Nanobody substitutions against an acyl carrier protein

The target is an acyl carrier protein from Acidimicrobiia: MKTLTNEAANAIVVEAICAVAPDTANELAGIGLDQDVFQALELDSMDHVNVITRIWEETGIEIAERDYGRLRTLDSLTTFLISAMGSGSERPKSV

The starting nanobody, numbered sequentially rather than by an antibody scheme, is: QVQLQESGGGLVQPGGSLRLSCAASGTSFSTGGLGWYRQAPGKERELVASILRSGIAFYAESVEGRFTISRDNVKNTLYLQMNSLKPEDTAMYYCRDFRSNSWGQGTQVTVSS

Backbone model:
């Protein structure tokens, strides 16, 4: 069963990518969760920053620049937001 | 630093309605997202509904169709309209401002005959 936090985090990430690169929406569904989504969609470093900025604008949840390099997959972005939107300070870590 | 205060909780029979409010003071709500959480006895706090800066809303499956989240940026207030309440909805309800990571102190909702 999906929780609200999981569903919300996934929707936020997908909407941010589609807002920055609307012509990629059809391809996005076919990209693996652990695949570099920016590389797969042929998006550059400015597009990556714009996606992170969009997430911050909608949610207010800040992503530190030191984390940008590891936040390049649907899974990593979703997991980051799930942690930030969850109750308490931190959820159990999973690899 | 925003300070949040929930109100509108109480005792209600199954099938009843309540409207929760979360007033911000100190500063206005941030421009980002807001959420309603709840914590039932013996359970972890869970996100029940959230609303983004753009107004897009998300709901837990257990409350979808019964609860409505809304915000009034002029009044600096977040709302949760809760209809068709069930005993399973009994919990302490909290609002959260995601940008500041500020929480209210909570308001109790009890659904019992």
């Amino acid at each position: 069963m999906k929780t609200l936090t999981n569903e919300a985090a996934n929707a936020i990430v997908v909407e941010a990518i589609c807002a920055v690169a609307p012509d990629t929406a059809n391809e996005l569904a076919g990209i693996g969760l652990d695949q570099d989504v920016f590389q797969a969609l042929e998006l550059d470093s400015m597009d990556h920053v714009n996606v992170i900025t969009r997430i911050w604008e909608e949610t207010g949840i800040e992503i530190a620049e030191r984390d940008y390099g590891r936040l390049r997959t649907l899974d990593s972005l979703t997991t980051f937001l799930i942690s930030a939107m969850g109750s308490g300070s931190e959820r159990p870590k999973s690899v | 630093q925003v300070q949040l205060q929930e109100s509108g909780g109480g005792l209600v029979q199954p099938g009843g309605s309540l409207r929760l409010s979360c007033a911000a003071s100190g500063t206005s709500f941030s421009t980002g997202g807001l959420g309603w959480y709840r914590q039932a006895p013996g359970k972890e706090r869970e996100l029940v509904a959230s609303i983004l800066r753009s107004g897009i809303a998300f709901y837990a499956e257990s409350v979808e169709g019964r609860f409505t989240i809304s915000r009034d940026n002029v009044k600096n207030t977040l709302y949760l309209q809760m209809n068709s309440l069930k005993p399973e909805d009994t919990a302490m309800y909290y609002c959260r401002d995601f940008r500041s990571n500020s929480w209210g102190q909570g308001t109790q909702v009890t659904v019992s005959s």

Nothing here is measured in a lab: the structures are predicted, and each effect is judged by a computed interface score.

Problem: The starting nanobody is the first template. In its CDR2, Ser54 hydrogen bonds to target Glu58, and Tyr59 grazes target Leu4. What do S54T and Y59R do together?

Solution: The predicted effect is negative, and the template stays. The variant has no reliable pose, so neither substitution can be singled out.

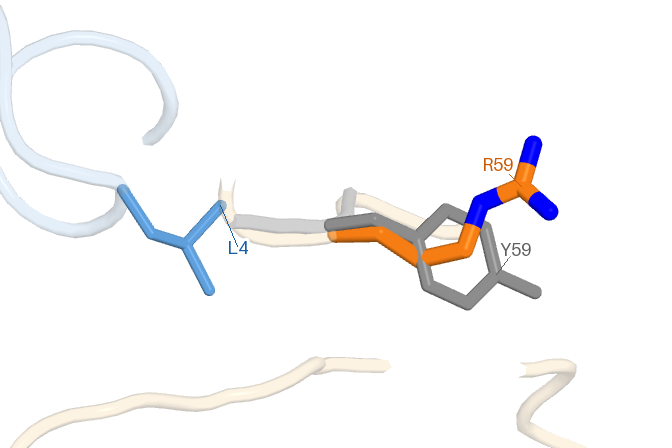
Y59R near target Leu4, overlaid on the template's pose, with the old side chain gray, the new one orange and target residues blue. Here and below, any dashes link polar atoms that lie close in one sampled model; the text goes by what most predictions agree on, which may be fewer bonds.

Problem: Gly32 in CDR1 lies lightly against target residues Glu57 to Gly60, while Phe98 in CDR3 packs against target Ile61 and Met85. How does G32Q with F98V fare?

Solution: It scores far below the template and is dropped. Its placement is uncertain, but glutamine may crowd the target, or valine may be too short to replace the ring.

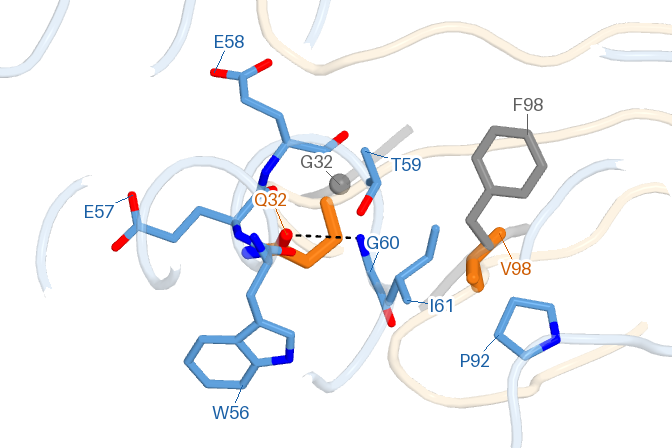
F98V and G32Q with target Glu57 to Ile61.

Problem: Ile56 in CDR2 rests on target Glu15, and Asn101 in CDR3 has no stable contact. What follows from I56T and N101S?

Solution: The predicted effect is strongly positive, and this variant becomes the template. Thr56 makes no lasting contact, Ser101 meets target Glu90, and binder Arg99 leaves target Trp56 and Gly60. Removing a hydrophobic group from beside a carboxylate may help, though the substitutions are not separated here.

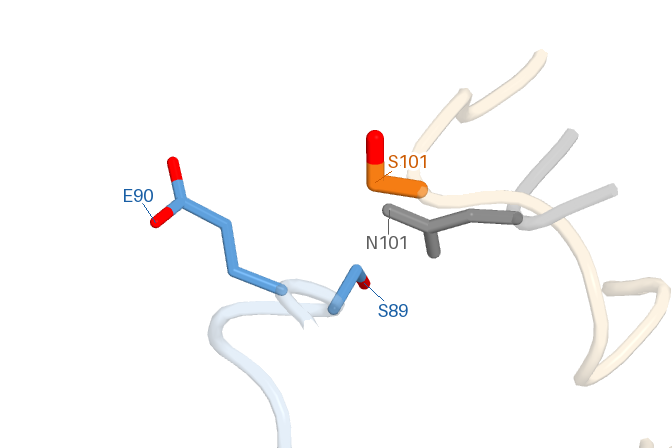
N101S beside target Ser89 and Glu90.

Problem: Binder Ser54 bonds to target Glu58, and binder Phe98 covers target Ile61 and Met85. What happens with S54N and F98L?

Solution: The pair is predicted to be very damaging and is discarded. Asn54 keeps the hydrogen bonds, whereas Leu98 only brushes target Thr59 and Ile61. Lost hydrophobic packing is the likelier cause.

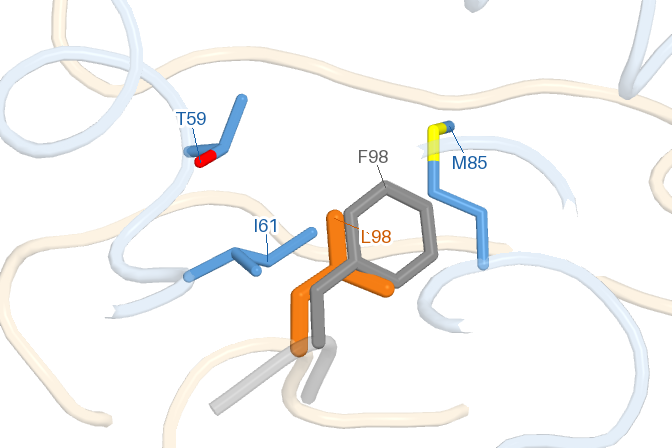
F98L with target Thr59, Ile61 and Met85.

Problem: Ser50 in CDR2 hardly reaches target Leu4. What does S50M do?

Solution: The variant is superior by the score and takes over as template. Met50 packs against target Leu4, Ala8 and Met85, and binder Phe58 now reaches Leu4 too. The long, flexible side chain probably fills a hydrophobic gap, outweighing a couple of contacts lost elsewhere.

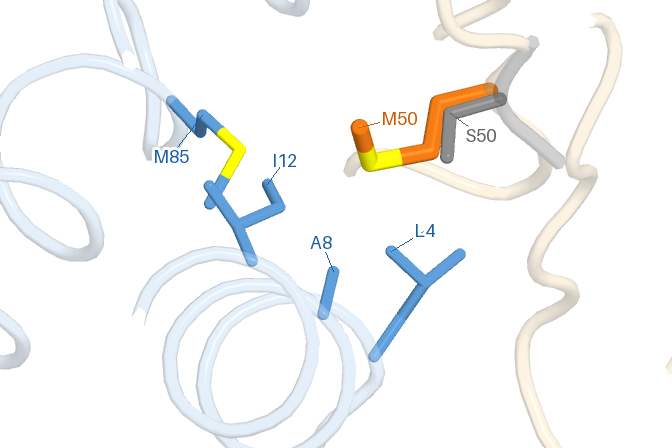
S50M among target Leu4, Ala8, Ile12 and Met85.

Problem: Arg53 in CDR2 lies against target Glu57 and Glu58, and Arg96 in CDR3 hydrogen bonds to the backbone of target Ala84. How do R53L and R96K compare?

Solution: They score far below the template, which stands. Leu53 retains a backbone bond to target Glu58 but carries no charge to complement it, and Lys96 loses the bond to Ala84. Either loss could matter.

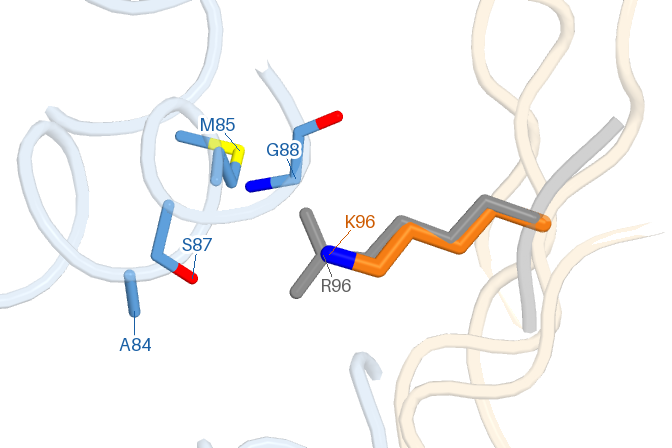
R96K near target Ala84, Met85, Ser87 and Gly88.

Problem: In CDR1, Ser28 has no regular partner and Thr31 just touches target Glu57. What is the effect of S28D with T31R?

Solution: It is predicted to be advantageous, and both enter the template. Asp28 stays clear of the target, and Arg31 only grazes Glu57. A positive charge near an acidic patch may help, but the contacts do not explain the gain.

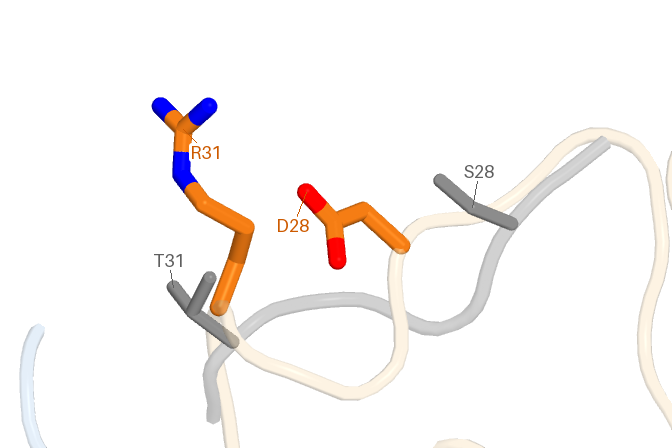
T31R and S28D, with no target residue close enough to show.

Problem: Binder Gly32 skirts target Glu57 to Gly60, and binder Phe98 sits on target Ile61 and Met85. What comes of G32S and F98N?

Solution: The variant is inferior by the score and is set aside. Ser32 touches little. Asn98 gains a hydrogen bond to the backbone of target Thr59 but loses Met85, and binder Arg96 also loses its bond to Met85. A new polar bond may be poor payment for aromatic packing.

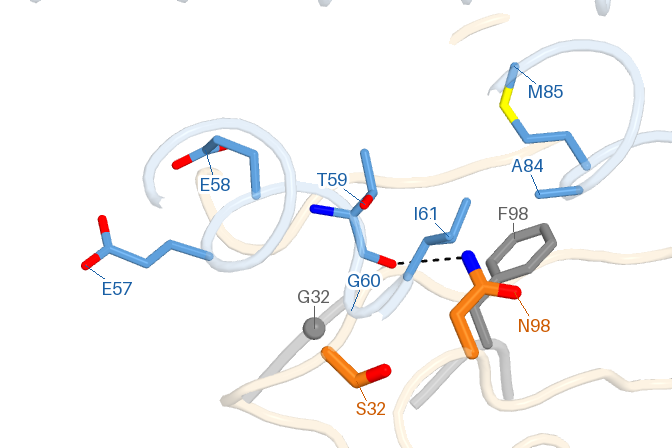
F98N and G32S with target Glu57 to Ile61 and Met85.

Problem: Binder Arg31 and Gly32 both lightly touch the target around Glu57. How do R31Y and G32T perform?

Solution: The predicted effect is negative, so neither is kept. Tyr31 grazes target Gly60, and Thr32 grazes Glu58 to Gly60. Losing the charge or glycine's backbone freedom could be responsible.

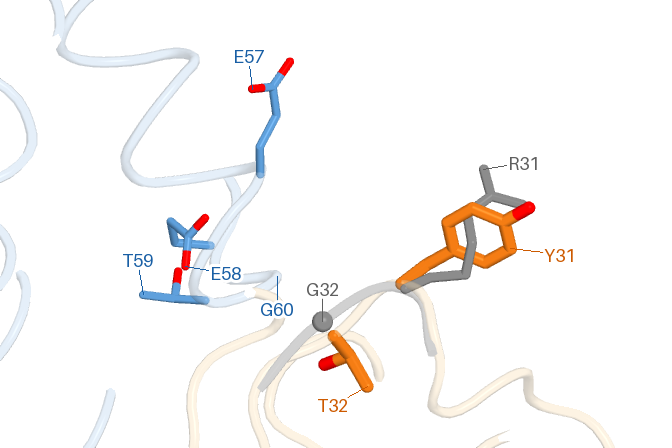
G32T and R31Y beside target Glu57 to Gly60.

Problem: Phe58 in CDR2 covers target Leu4, Ala8, Ala11 and Ile12, and binder Phe98 covers target Ile61 and Met85. What about F58R with F98K?

Solution: This variant falls far below the template by the score and is rejected. No dependable pose emerges, plausibly because both substitutions bring charges to hydrophobic surfaces.

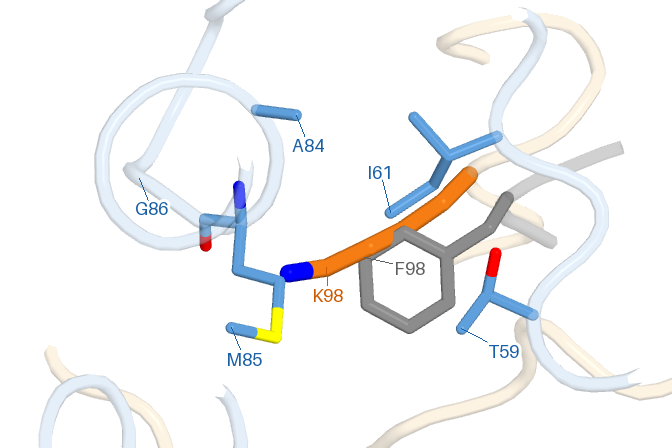
F98K overlaid on the template's pose, near target Thr59, Ile61 and Met85.

Problem: Binder Gly32 borders target Glu57 to Gly60, and Arg99 in CDR3 again rests on Gly60. What do G32H and R99F bring?

Solution: They are predicted to be damaging, and the template holds. Phe99 keeps the Gly60 contact, while His32 only skims target Glu58 and Thr59. Suspicion falls on position 32, since every replacement there has accompanied a decline.

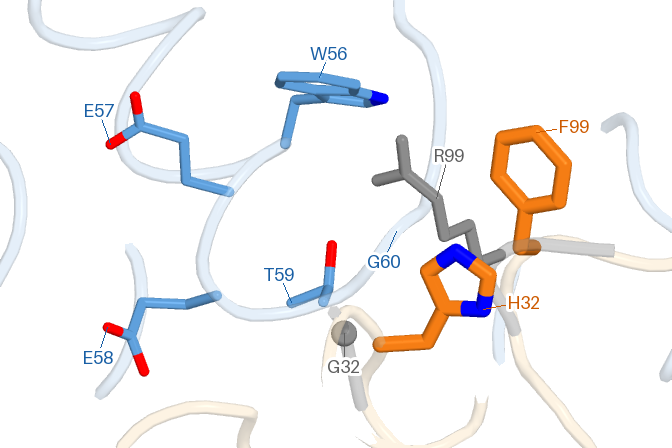
R99F and G32H with target Trp56 to Gly60.

Problem: Binder Ser101 now only brushes target Glu90. What does the reversion S101N do?

Solution: The predicted effect is neutral, and Ser101 stays. Asn101 makes no stable contact. This suggests that I56T supplied most of the earlier gain, although the template has changed since then.

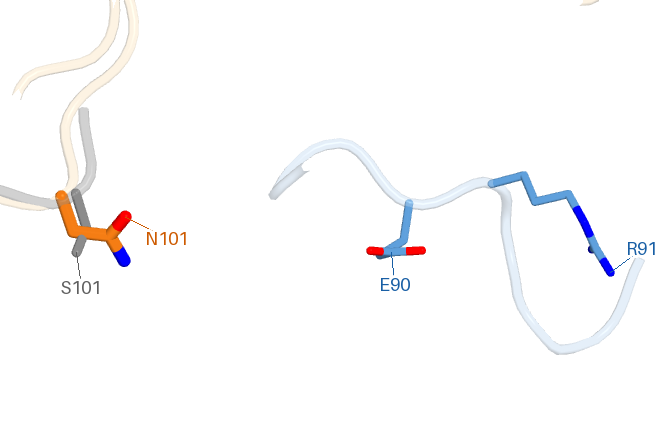
S101N near target Glu90 and Arg91.

Problem: Binder Arg31 grazes target Glu57, and binder Met50 now packs mainly against target Met85. How does R31V with M50S fare?

Solution: It scores below the template and is not adopted. Val31 remains peripheral, Ser50 no longer reaches Met85, and framework Ala60 loses target Leu4. The hydrophobic gap presumably reopens, though Val31 may share the blame.

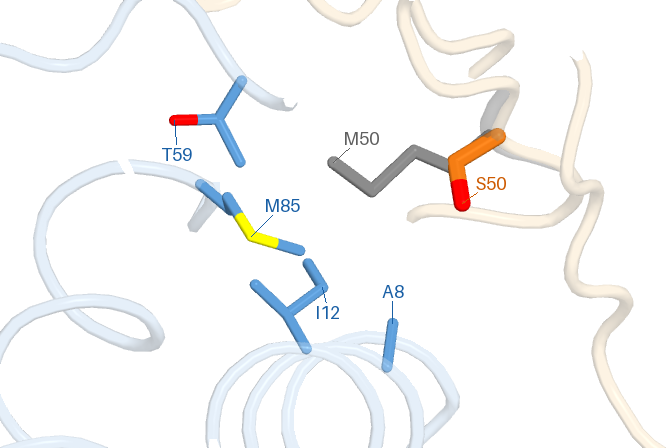
M50S with target Ala8, Ile12, Thr59 and Met85.

Problem: Phe29 in CDR1 has no consistent contact, while binder Met50 leans on target Met85. What if F29L accompanies M50S?

Solution: The result is inferior by the score, leaving the template in place. Leu29 finds no partner, and the same Met85 and Leu4 contacts disappear. Together with the gain from S50M alone, this supports methionine at position 50.

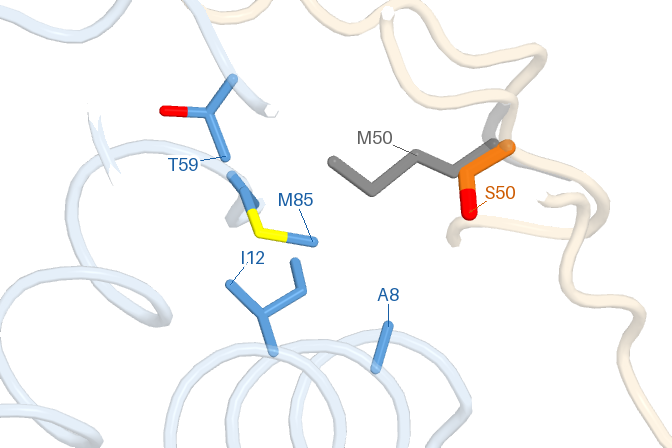
M50S facing target Ala8, Ile12, Thr59 and Met85.

Problem: Leu52 in CDR2 packs against target Ile12, Glu58 and Thr59. What does L52F change?

Solution: It is predicted to be tolerated, with no clear gain, so Leu52 remains. Phe52 keeps Ile12 and Thr59 and trades Glu58 for target Ala8. Contacts gained and lost elsewhere seem to cancel.

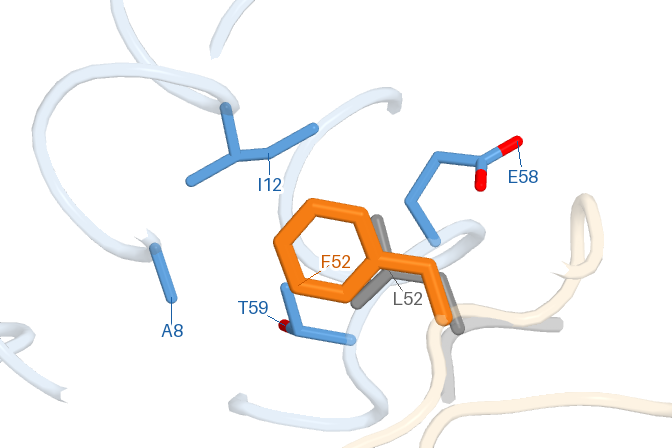
L52F among target Ala8, Ile12, Glu58 and Thr59.

Problem: Binder Leu52 and Phe58 share target Ile12, and Phe58 also spans target Leu4, Ala8 and Ala11. What follows from L52W and F58D?

Solution: The predicted effect is negative, and the pair is dropped. Trp52 keeps leucine's contacts and adds target Met85, but Asp58 retains only Leu4. A short, charged side chain probably suits this nonpolar helix face poorly.

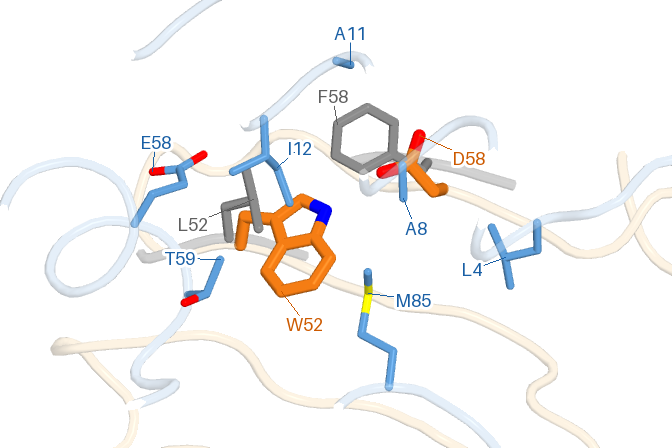
L52W and F58D with target Leu4, Ala8, Ala11, Ile12 and Met85.

Problem: Binder Arg31 lies close to target Glu57, and binder Gly32 close to Glu57 through Gly60. How do R31H and G32D do?

Solution: They score far below the template and are left behind. His31 still grazes Glu57, and Asp32 brushes only target Thr59. Weakening a positive charge and adding a negative one near two glutamates is likely unfavorable.

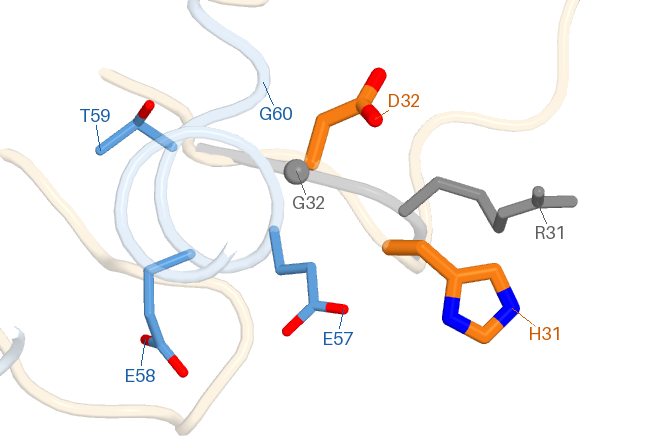
G32D and R31H next to target Glu57 to Gly60.

Problem: Gly33 in CDR1 forms a backbone-to-backbone hydrogen bond with target Thr59. What is the effect of G33Y?

Solution: It is predicted to be severely damaging, so glycine stays. Tyr33 packs against target Ile12, Glu58 and Thr59 and bonds to Glu15 and Glu58, yet the pose shifts. The backbone bonds of binder residues 33, 53 and 54 are lost, and binder Arg53 approaches the like-charged target Arg54. The ring apparently displaces the close backbone fit.

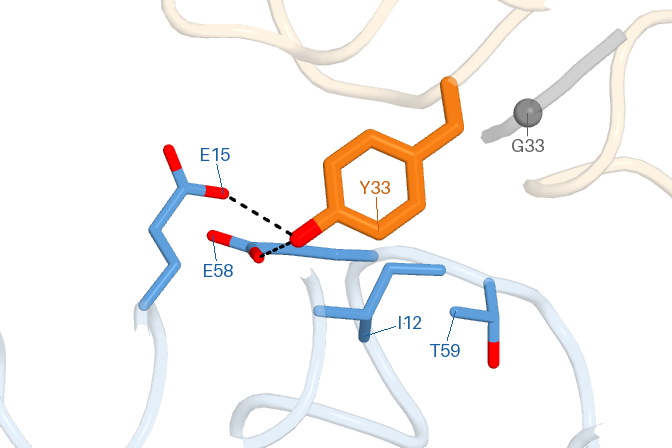
G33Y with target Ile12, Glu15, Glu58 and Thr59.

Problem: Binder Arg99 rests on target Gly60. What does R99A do?

Solution: It scores level with the template, which is retained. Ala99 still meets Gly60, suggesting that the long, charged side chain contributes little.

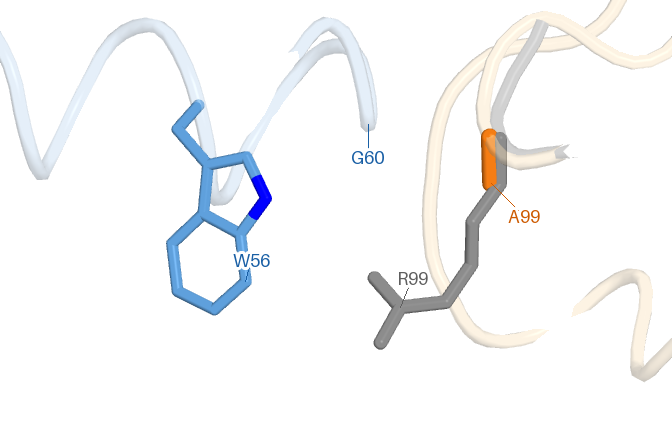
R99A near target Trp56 and Gly60.

The best design carries S28D, T31R, S50M, I56T and N101S, and scores far above the start with a confidently predicted interface: QVQLQESGGGLVQPGGSLRLSCAASGTDFSRGGLGWYRQAPGKERELVAMILRSGTAFYAESVEGRFTISRDNVKNTLYLQMNSLKPEDTAMYYCRDFRSSSWGQGTQVTVSS

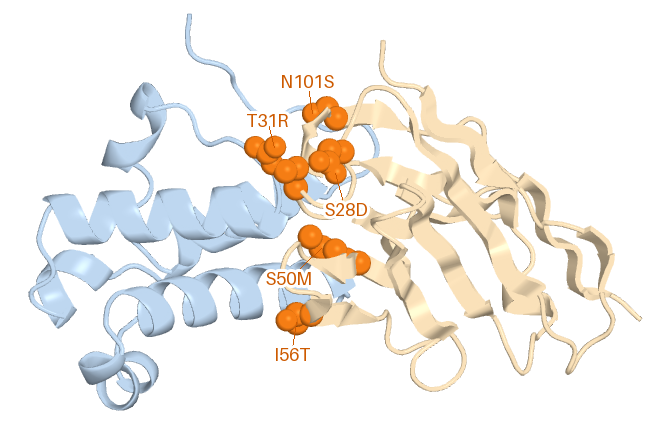
The final complex, with the target pale blue, the binder pale orange and the changed side chains as orange spheres.

The predictions favor hydrophobic cover for the target's nonpolar surface. Binder Phe58 spans target Leu4, Ala8, Ala11 and Ile12, supported by framework Leu47 and Ala60 and by leucine or phenylalanine at 52. Binder Met50 and Phe98 meet target Met85, with Phe98 also on Ile61. Variants with smaller or charged residues at binder position 58 or 98 all score lower, though always alongside a second substitution.

At the target's helix ends, the predictions favor close hydrogen bonding. Binder Gly33 pairs with the backbone of target Thr59, binder Arg53 and Ser54 hold target Glu58, with Arg53 forming a salt bridge, and binder Tyr37 and Arg96 bond to the target backbone around Ala84 and Met85.

On the binder, they also favor threonine over isoleucine at 56 and probably arginine at 31, while 99 and 101 appear permissive. They argue against bulk at 33, against acidic groups beside the target's glutamates and, less directly, against replacing Gly32.